# A minibinder against a Bacteroidota AAA family ATPase

The target was an AAA family ATPase from Bacteroidota, or possibly one domain of it.

Target sequence: MTQRIIFIGGIHGVGKGTLSEKICATTGLIPLSASDLIKWHEVSPDGKNKKVDNILSTQERLLKGLKHTVHEDNAYLLDGHFCLLNKSNQPEKVPIETFVGIDPNIISVIVDDIAAIINRLKLRDGKEYDLNTLNEMQKLEVEYAKEISVQLNIPLIIIKNSDPKELIQLIIKRTAQ

Starting minibinder, 65 residues: MSEFEEIKRAHRENVRRQNREINEILRSGEAGTPEGARRLDAKLERLESQADAYLRAIREERAAQ

Folding the sequences together gives this model.
């Protein structure tokens, strides 16, 4: 049985939430959040899942949460990142093994002007974000998505100007029965 | 199942039905003709319009809570 996961990335503040809602509403995909899947064990009140979460890597938590959540009859838009900030506040690639485990049908990355991203984060979070860090993260996000696309032979769509039309058409072509 | 979940499920089923027609245009090569391209554009515009109406309805229901 074939599950259909479309992975959509883009750095924090790129407008991913709004665009993902539009994509799901237009394509019929069920939305998933990588952060929610990673935290799946943290909502347990008995503490047993907390001990398991402390042992498991972030990758293992994501894949376990995904396995518990997806059903073979459905298709999903998985909201996540190709790169994250590590404890030293440096951009770090999500290991490629994570994407092997997700096994996405399509990967996508949303990009925007860094000035627009900074303004959005300031309005949302009330914080000033470092321009150079965001620029480096977006560059790495795109570059790594291209590497994953080549290495895993997965189609990549880069979404510019909040225009998801190409991605929507590809989703319909590859997931419609 | 909550009323929200049923509304979402019904919308997804409706979209899946329409996606089959769109996929036939995309896979057949028909979109390479002027008439096929117009049909494809019209169907995508309809999906987009329905998606926007659906999202407005969901957001209004959420706000009424």
């Amino acid at each position: 049985m074939t599950q259909r996961i479309i992975f959509i990335g883009g750095i924090h503040g790129v407008g991913k939430g709004t665009l993902s809602e539009k994509i799901c509403a237009t394509t019929g995909l069920i939305p998933l959040s990588a952060s929610d899947l990673i935290k799946w064990h943290e909502v347990s009140p008995d503490g047993k899942n907390k001990k398991v979460d402390n042992i498991l890597s972030t990758q293992e938590r994501l894949l376990k949460g995904l396995k518990h959540t997806v059903h073979e009859d459905n298709a999903y838009l998985l909201d996540g990142h190709f790169c994250l900030l590590n404890k030293s506040n440096q951009p770090e690639k999500v290991p490629i093994e994570t994407f092997v485990g997700i096994d996405p049908n399509i990967i996508s990355v949303i990009v925007d002007d860094i000035a627009a991203i900074i303004n959005r984060l300031k309005l949302r979070d009330g914080k000033e974000y470092d321009l150079n860090t965001l620029n480096e993260m977006q560059k790495l996000e795109v570059e790594y998505a291209k590497e994953i696309s080549v290495q895993l032979n997965i189609p990549l769509i880069i979404i510019k100007n909040s225009d998801p039309k190409e991605l929507i058409q590809l989703i319909i072509k590859r997931t419609a029965q | 199942m909550s009323e929200f979940e049923e509304i979402k499920r019904a919308h997804r089923e409706n979209v899946r039905r329409q996606n089959r027609e769109i996929n036939e245009i995309l896979r057949s090569g028909e979109a390479g003709t002027p008439e096929g391209a117009r049909r494809l554009d019209a169907k995508l515009e309809r999906l987009e319009s329905q998606a926007d109406a659906y999202l407005r309805a969901i957001r209004e229901e959420r706000a009424a809570q």

The site lay on two helical stretches of the target, E21 to T27 and P164 to A176, where small and hydrophobic residues sat among charged ones. The binder faced it with two helices of its own. Nothing was measured in the lab: every structure and every outcome here came from computation. Each variant was built on, and compared with, the best design at that point, called the reference.

## Around the target's K22 to G28

D52F, in binder helix 2, gave a poorer predicted binder and was dropped. The aspartate had formed a salt bridge with target K22, whereas the phenylalanine found no lasting partner. The mutation apparently gave up a charge pair without burying the ring in return.

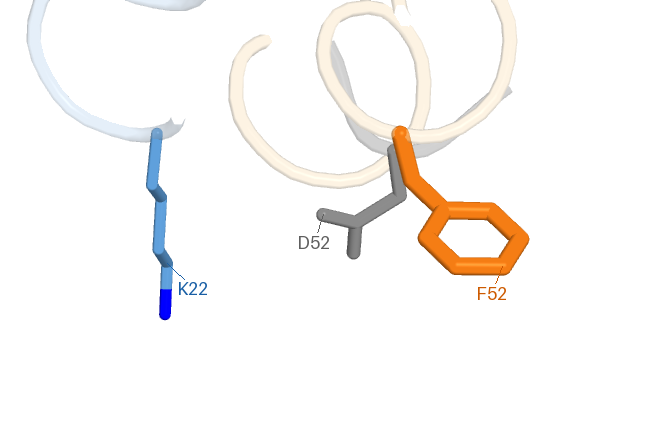
D52F beside target K22, with the old side chain in gray, the new one in orange and the target in blue. These views use one predicted model apiece and draw its polar contacts as dashes; the text follows the consensus of the predictions, so the two can differ.

R12L, in helix 1, made a better predicted binder and became the reference. Arginine and leucine both only grazed target G28, so the contacts did not explain the gain.

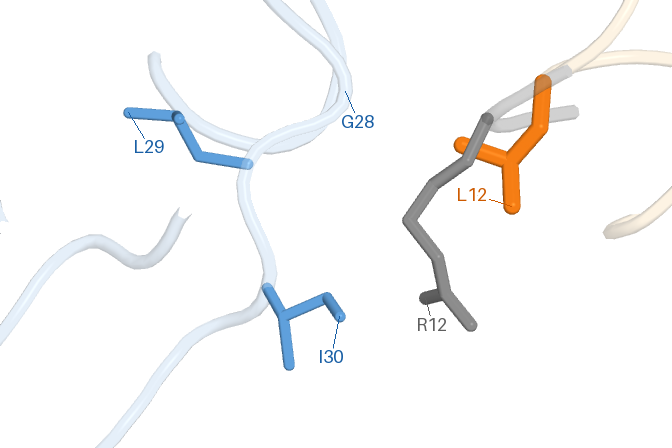
R12L with target G28, L29 and I30.

## Along both binder helices

The variant combining R20L and L26E in helix 1 with L47Y in helix 2 was a far poorer predicted binder. Position 20 lost its faint contact with target Q177. Binder L26 had rested against target K173, but the glutamate only brushed Q169 and K173, forming no salt bridge. Tyrosine at 47 kept little of the leucine's packing against target T26, and binder N19 lost its hydrogen bond to the target's T27 backbone. The interface loosened in several places, and no single mutation could be blamed.

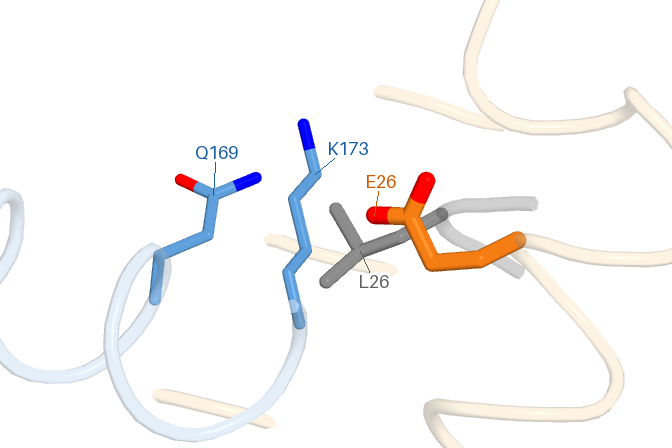
L26E with target Q169 and K173.

With E45D, in helix 2, predicted binding was about the same, and the reference kept its glutamate. That glutamate had made no consistent target contact, while the shorter aspartate formed a salt bridge with target K165. Exposed charge pairs often yield little once the cost of displacing water is paid, which may have applied here.

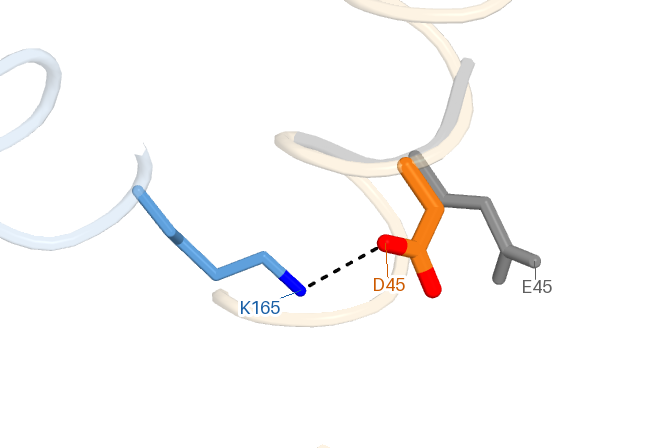
E45D next to target K165.

Q50D, further along helix 2, made neither a better nor a poorer predicted binder and was set aside. Neither side chain held a contact with the target, consistent with a position outside the interface.

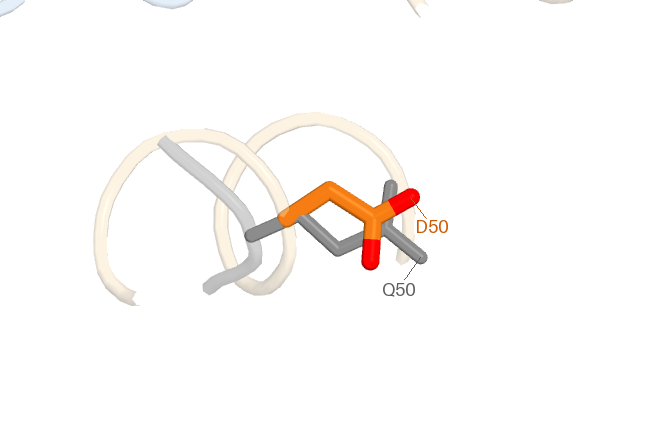
Q50D, with no target residue near enough to draw.

## Helix 2 across from E21, K22 and Q169

L55R produced a far poorer predicted binder. The leucine had lain against target E21 and A25. Arginine still touched A25 and added a salt bridge with E21, but the binder shifted, and its E48 and D52 both lost their salt bridges to target K22, with E48 losing its packing there too. Accommodating the long, positive side chain seems to have cost more than the new pair supplied.

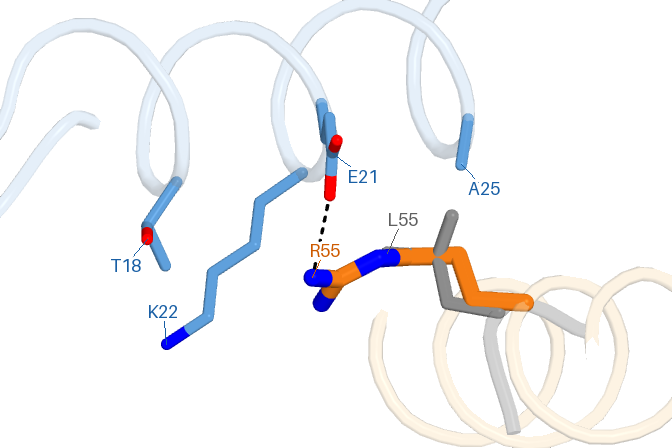
L55R among target T18, E21, K22 and A25.

Together, L44N, E48R and D52E made a much poorer predicted binder, one that could not be placed reliably on the target. In the reference, binder L44 had packed against target Q169, while E48 and D52 paired with target K22. Arginine at 48 could have repelled the nearby lysines, and asparagine offers less nonpolar surface than leucine, but the separate effects were unresolved.

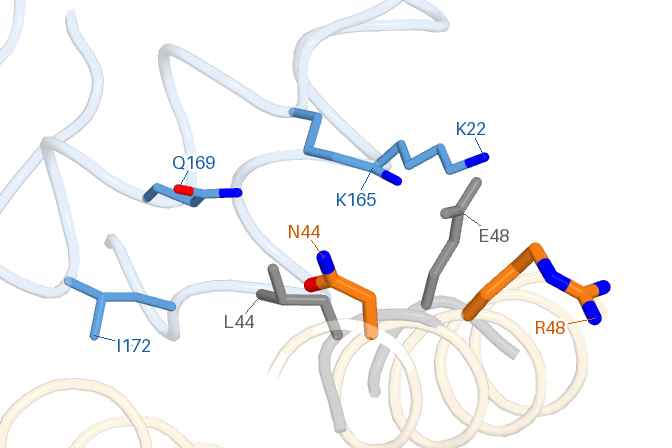
L44N and E48R, overlaid on the reference pose, with target K22, K165, Q169 and I172.

The L55P variant was a far poorer predicted binder. The leucine's contacts with target E21 and A25 gave way to a complex with no dependable arrangement. Proline lacks the backbone hydrogen that a helix needs, so it probably distorted helix 2 as well as removing the leucine's packing.

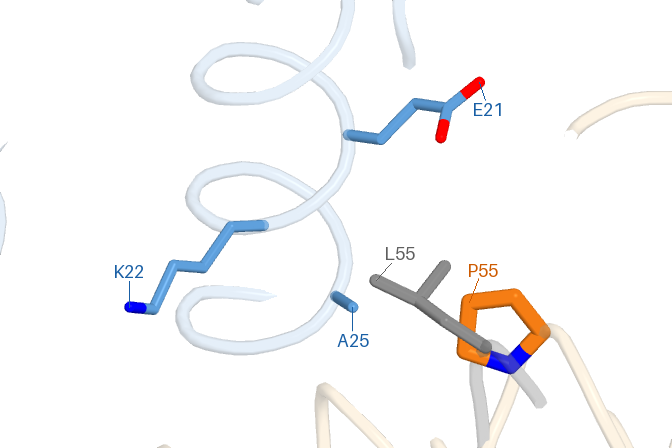
L55P with target E21, K22 and A25.

## Helix 1 across from A25, T27 and I172

Introducing H11F, V15Y and I22M at once yielded a far poorer predicted binder. Binder H11 had hydrogen-bonded to the backbone of target A25, while V15 and I22 had leaned on target T27 and I172, respectively. The variant's placement was too uncertain to assign new contacts. Phenylalanine cannot make the histidine's hydrogen bond, and tyrosine needs much more room than valine, though any of the three mutations may have contributed.

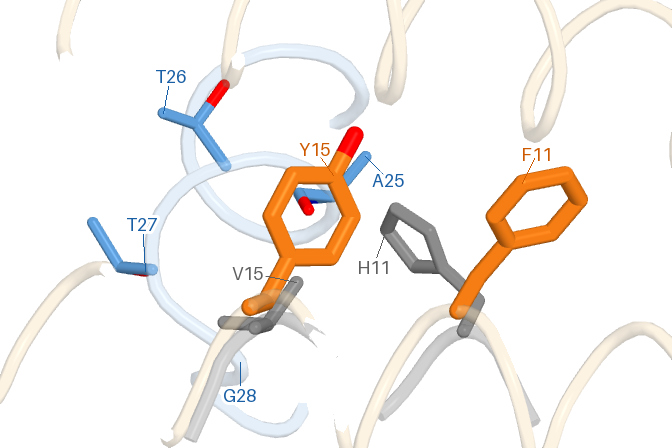
V15Y and H11F, superimposed on the reference pose, with target A25, T26, T27 and G28.

## Between the two target helices

E48L, in helix 2, gave a better predicted binder and was carried forward alongside R12L. The glutamate had packed and formed a salt bridge with target K22. Leucine gave up the charge pair but stayed against K22 and also reached target T26, K165 and I168, spanning both target helices. Nearby, binder D41 recovered the salt bridge to target K165 seen in the starting design, and binder E45 packed and paired with the same lysine, although binder A51 lost touch with target T26. Position 48 thus looked enclosed enough to suit a hydrophobic side chain, which can pack against isoleucine and the hydrocarbon stems of lysines.

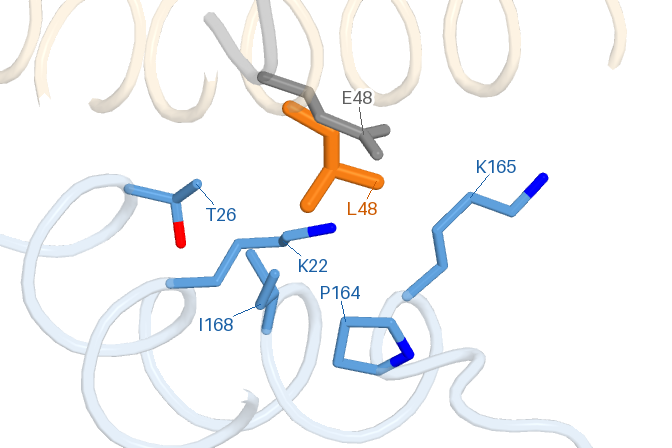
E48L among target K22, T26, P164, K165 and I168.

A variant with L12R, N19H and Q50D was a better predicted binder, and all three entered the reference, restoring the original arginine at 12. Positions 12 and 50 had no persistent target contact before or after. Binder N19 had hydrogen-bonded to the backbone of target T27 and touched I172; histidine bonded to the target's T26 backbone instead and packed against both T27 and I172. Binder L48 also gained target P164, while binder V15 and N23 lost their packing on target T27 and A176.

Histidine, which combines a hydrogen-bonding edge with a flat packing surface, offered a plausible explanation. It was never tested alone, however, so the gain belonged to the set.

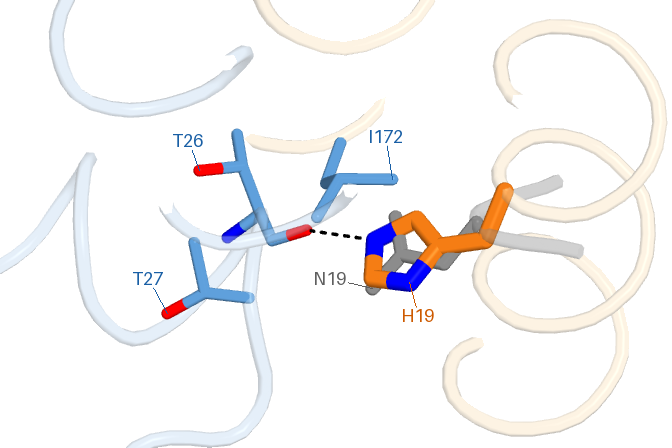
N19H with target T26, T27 and I172.

Combining H19L, N23E and L55R resulted in a far poorer predicted binder. Beforehand, binder H19 had engaged target T26, T27 and I172, N23 had skimmed target I172, K173 and A176, and L55 had covered target E21, K22 and A25. The variant sat in a different pose, in which none of the new side chains kept a target contact. Leucine could not supply the histidine's hydrogen bond, but L55R had already been damaging alone, so the cost of the other two mutations was unclear.

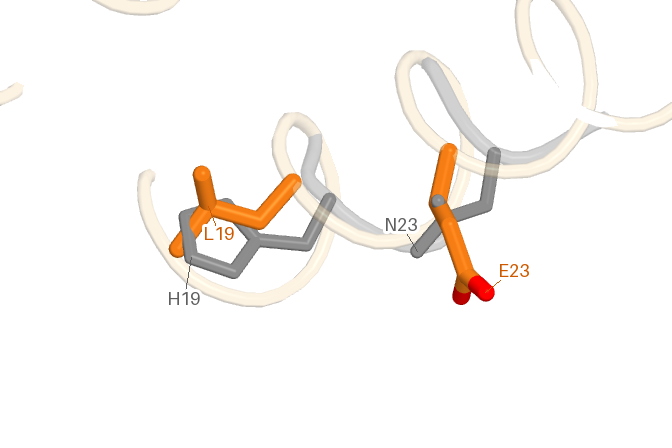
H19L and N23E, with the old binder laid onto the new pose and no target residue close enough to draw.

## The target's E21, K22 and K165

R59H, near the end of helix 2, left predicted binding essentially unchanged and was not adopted. The arginine's salt bridge to target E21 became a hydrogen bond from histidine, suggesting that a polar partner sufficed at this edge.

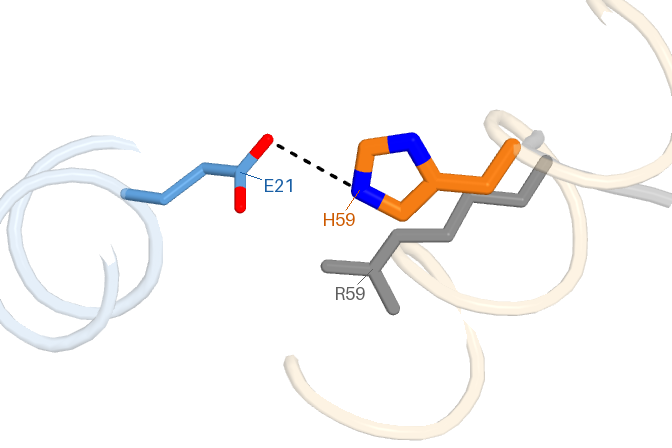
R59H beside target E21.

Reversing a charge with D52K made a far poorer predicted binder. The aspartate had packed against target K22 and formed a salt bridge with it; with lysine, no reliable pose emerged. Repulsion between the two lysines was a likely cause. Taken with D52F, this pointed to a need for an acid at 52, perhaps more so once position 48 no longer offered K22 a charged partner.

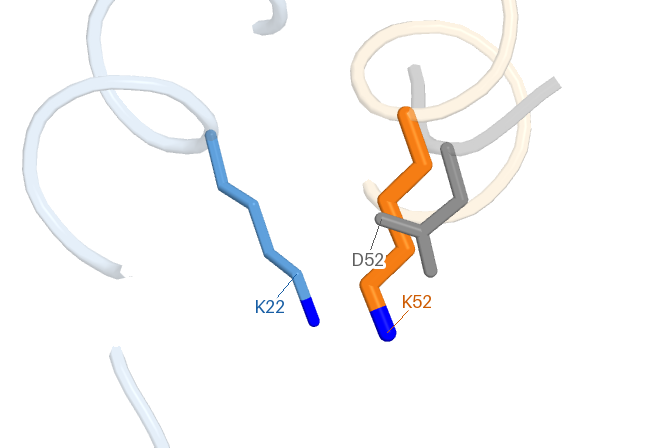
D52K, placed on the reference pose, with target K22.

D41Y, early in helix 2, also came out as a much poorer predicted binder. Aspartate had paired with target K165, and the tyrosine variant had no well-defined position on the target. The lost charge, the added bulk or both may have been responsible.

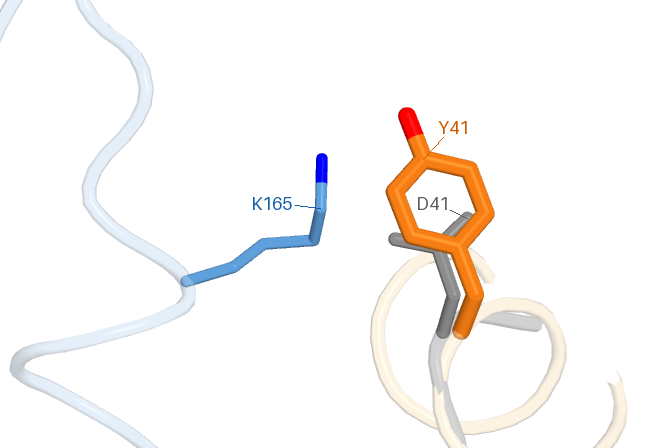
D41Y, overlaid on the reference pose, with target K165.

## The target's T26 and the neighbouring helix

Swapping isomers with L47I gave a comparable predicted binder, and the leucine stayed. Both side chains packed against target T26, although binder L48 lost its own contact with that threonine in the variant. The position seemed to tolerate different branching at the same size.

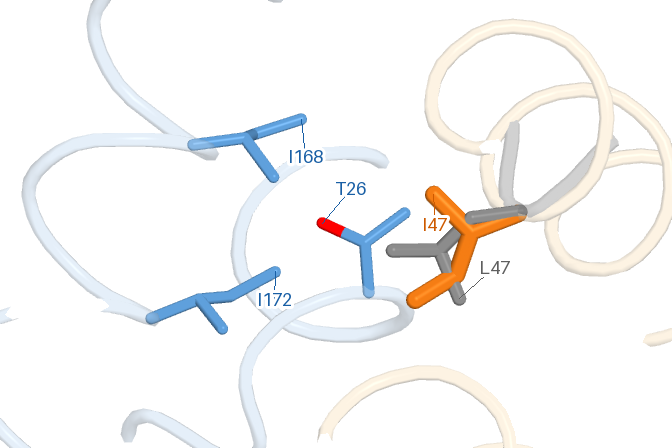
L47I with target T26, I168 and I172.

With L26V, D41P and L47Y, the design became a far poorer predicted binder. Binder L26 had packed against target Q169 and K173, D41 had paired with target K165, and L47 had rested on target T26. No trustworthy pose remained from which to read new contacts. Valine shortened the reach at 26, proline removed the acid and may have strained the helix, and tyrosine may have fitted badly at 47, but their shares could not be separated.

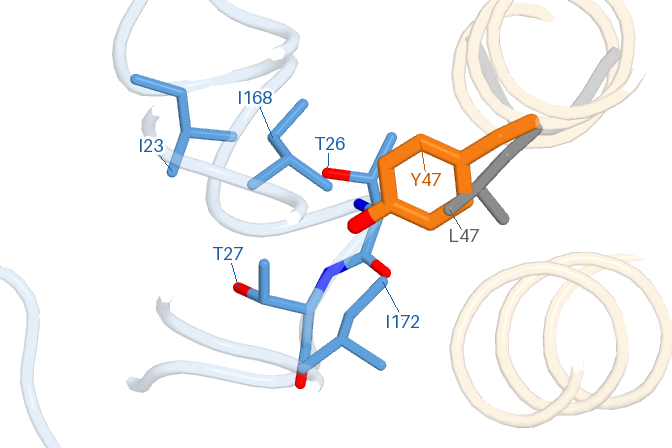
L47Y, superimposed on the reference pose, with target I23, T26, T27, I168 and I172.

## The whole interface

The best design differed from the start by N19H, E48L and Q50D. It was a far better predicted binder than the starting design, and its interface was modelled with confidence.

Final sequence: MSEFEEIKRAHRENVRRQHREINEILRSGEAGTPEGARRLDAKLERLLSDADAYLRAIREERAAQ

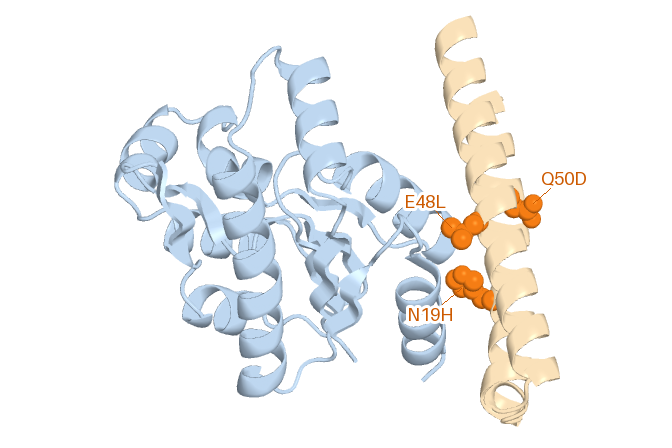
The final complex, with the target in pale blue, the binder in pale orange and the side chains of N19H, E48L and Q50D as orange spheres.

For this target, the predictions favored an aliphatic centre flanked by acids. On binder helix 2, that meant leucine at 48 to bridge the target helices, leucine or isoleucine at 47 against target T26, and leucine at 55 over target E21, K22 and A25. Aspartates at 41 and 52 were preferred opposite target K165 and K22, while either arginine or histidine at 59 served target E21. Binder L44, E45, A51 and Y54 completed that face.

On helix 1, the favored design had histidines at 11 and 19 hydrogen-bonding to the target backbone, with I22 against target I172 and L26 against target Q169 and K173. Those preferences were less certain, since these positions were only mutated in groups.

The predictions argued against arginine or proline at 55, lysine or phenylalanine at 52, and tyrosine at 41, and more tentatively against bulky aromatics at 11, 15 and 47. They also gave no reason to add a salt bridge for its own sake, least of all where it disturbed the existing fit.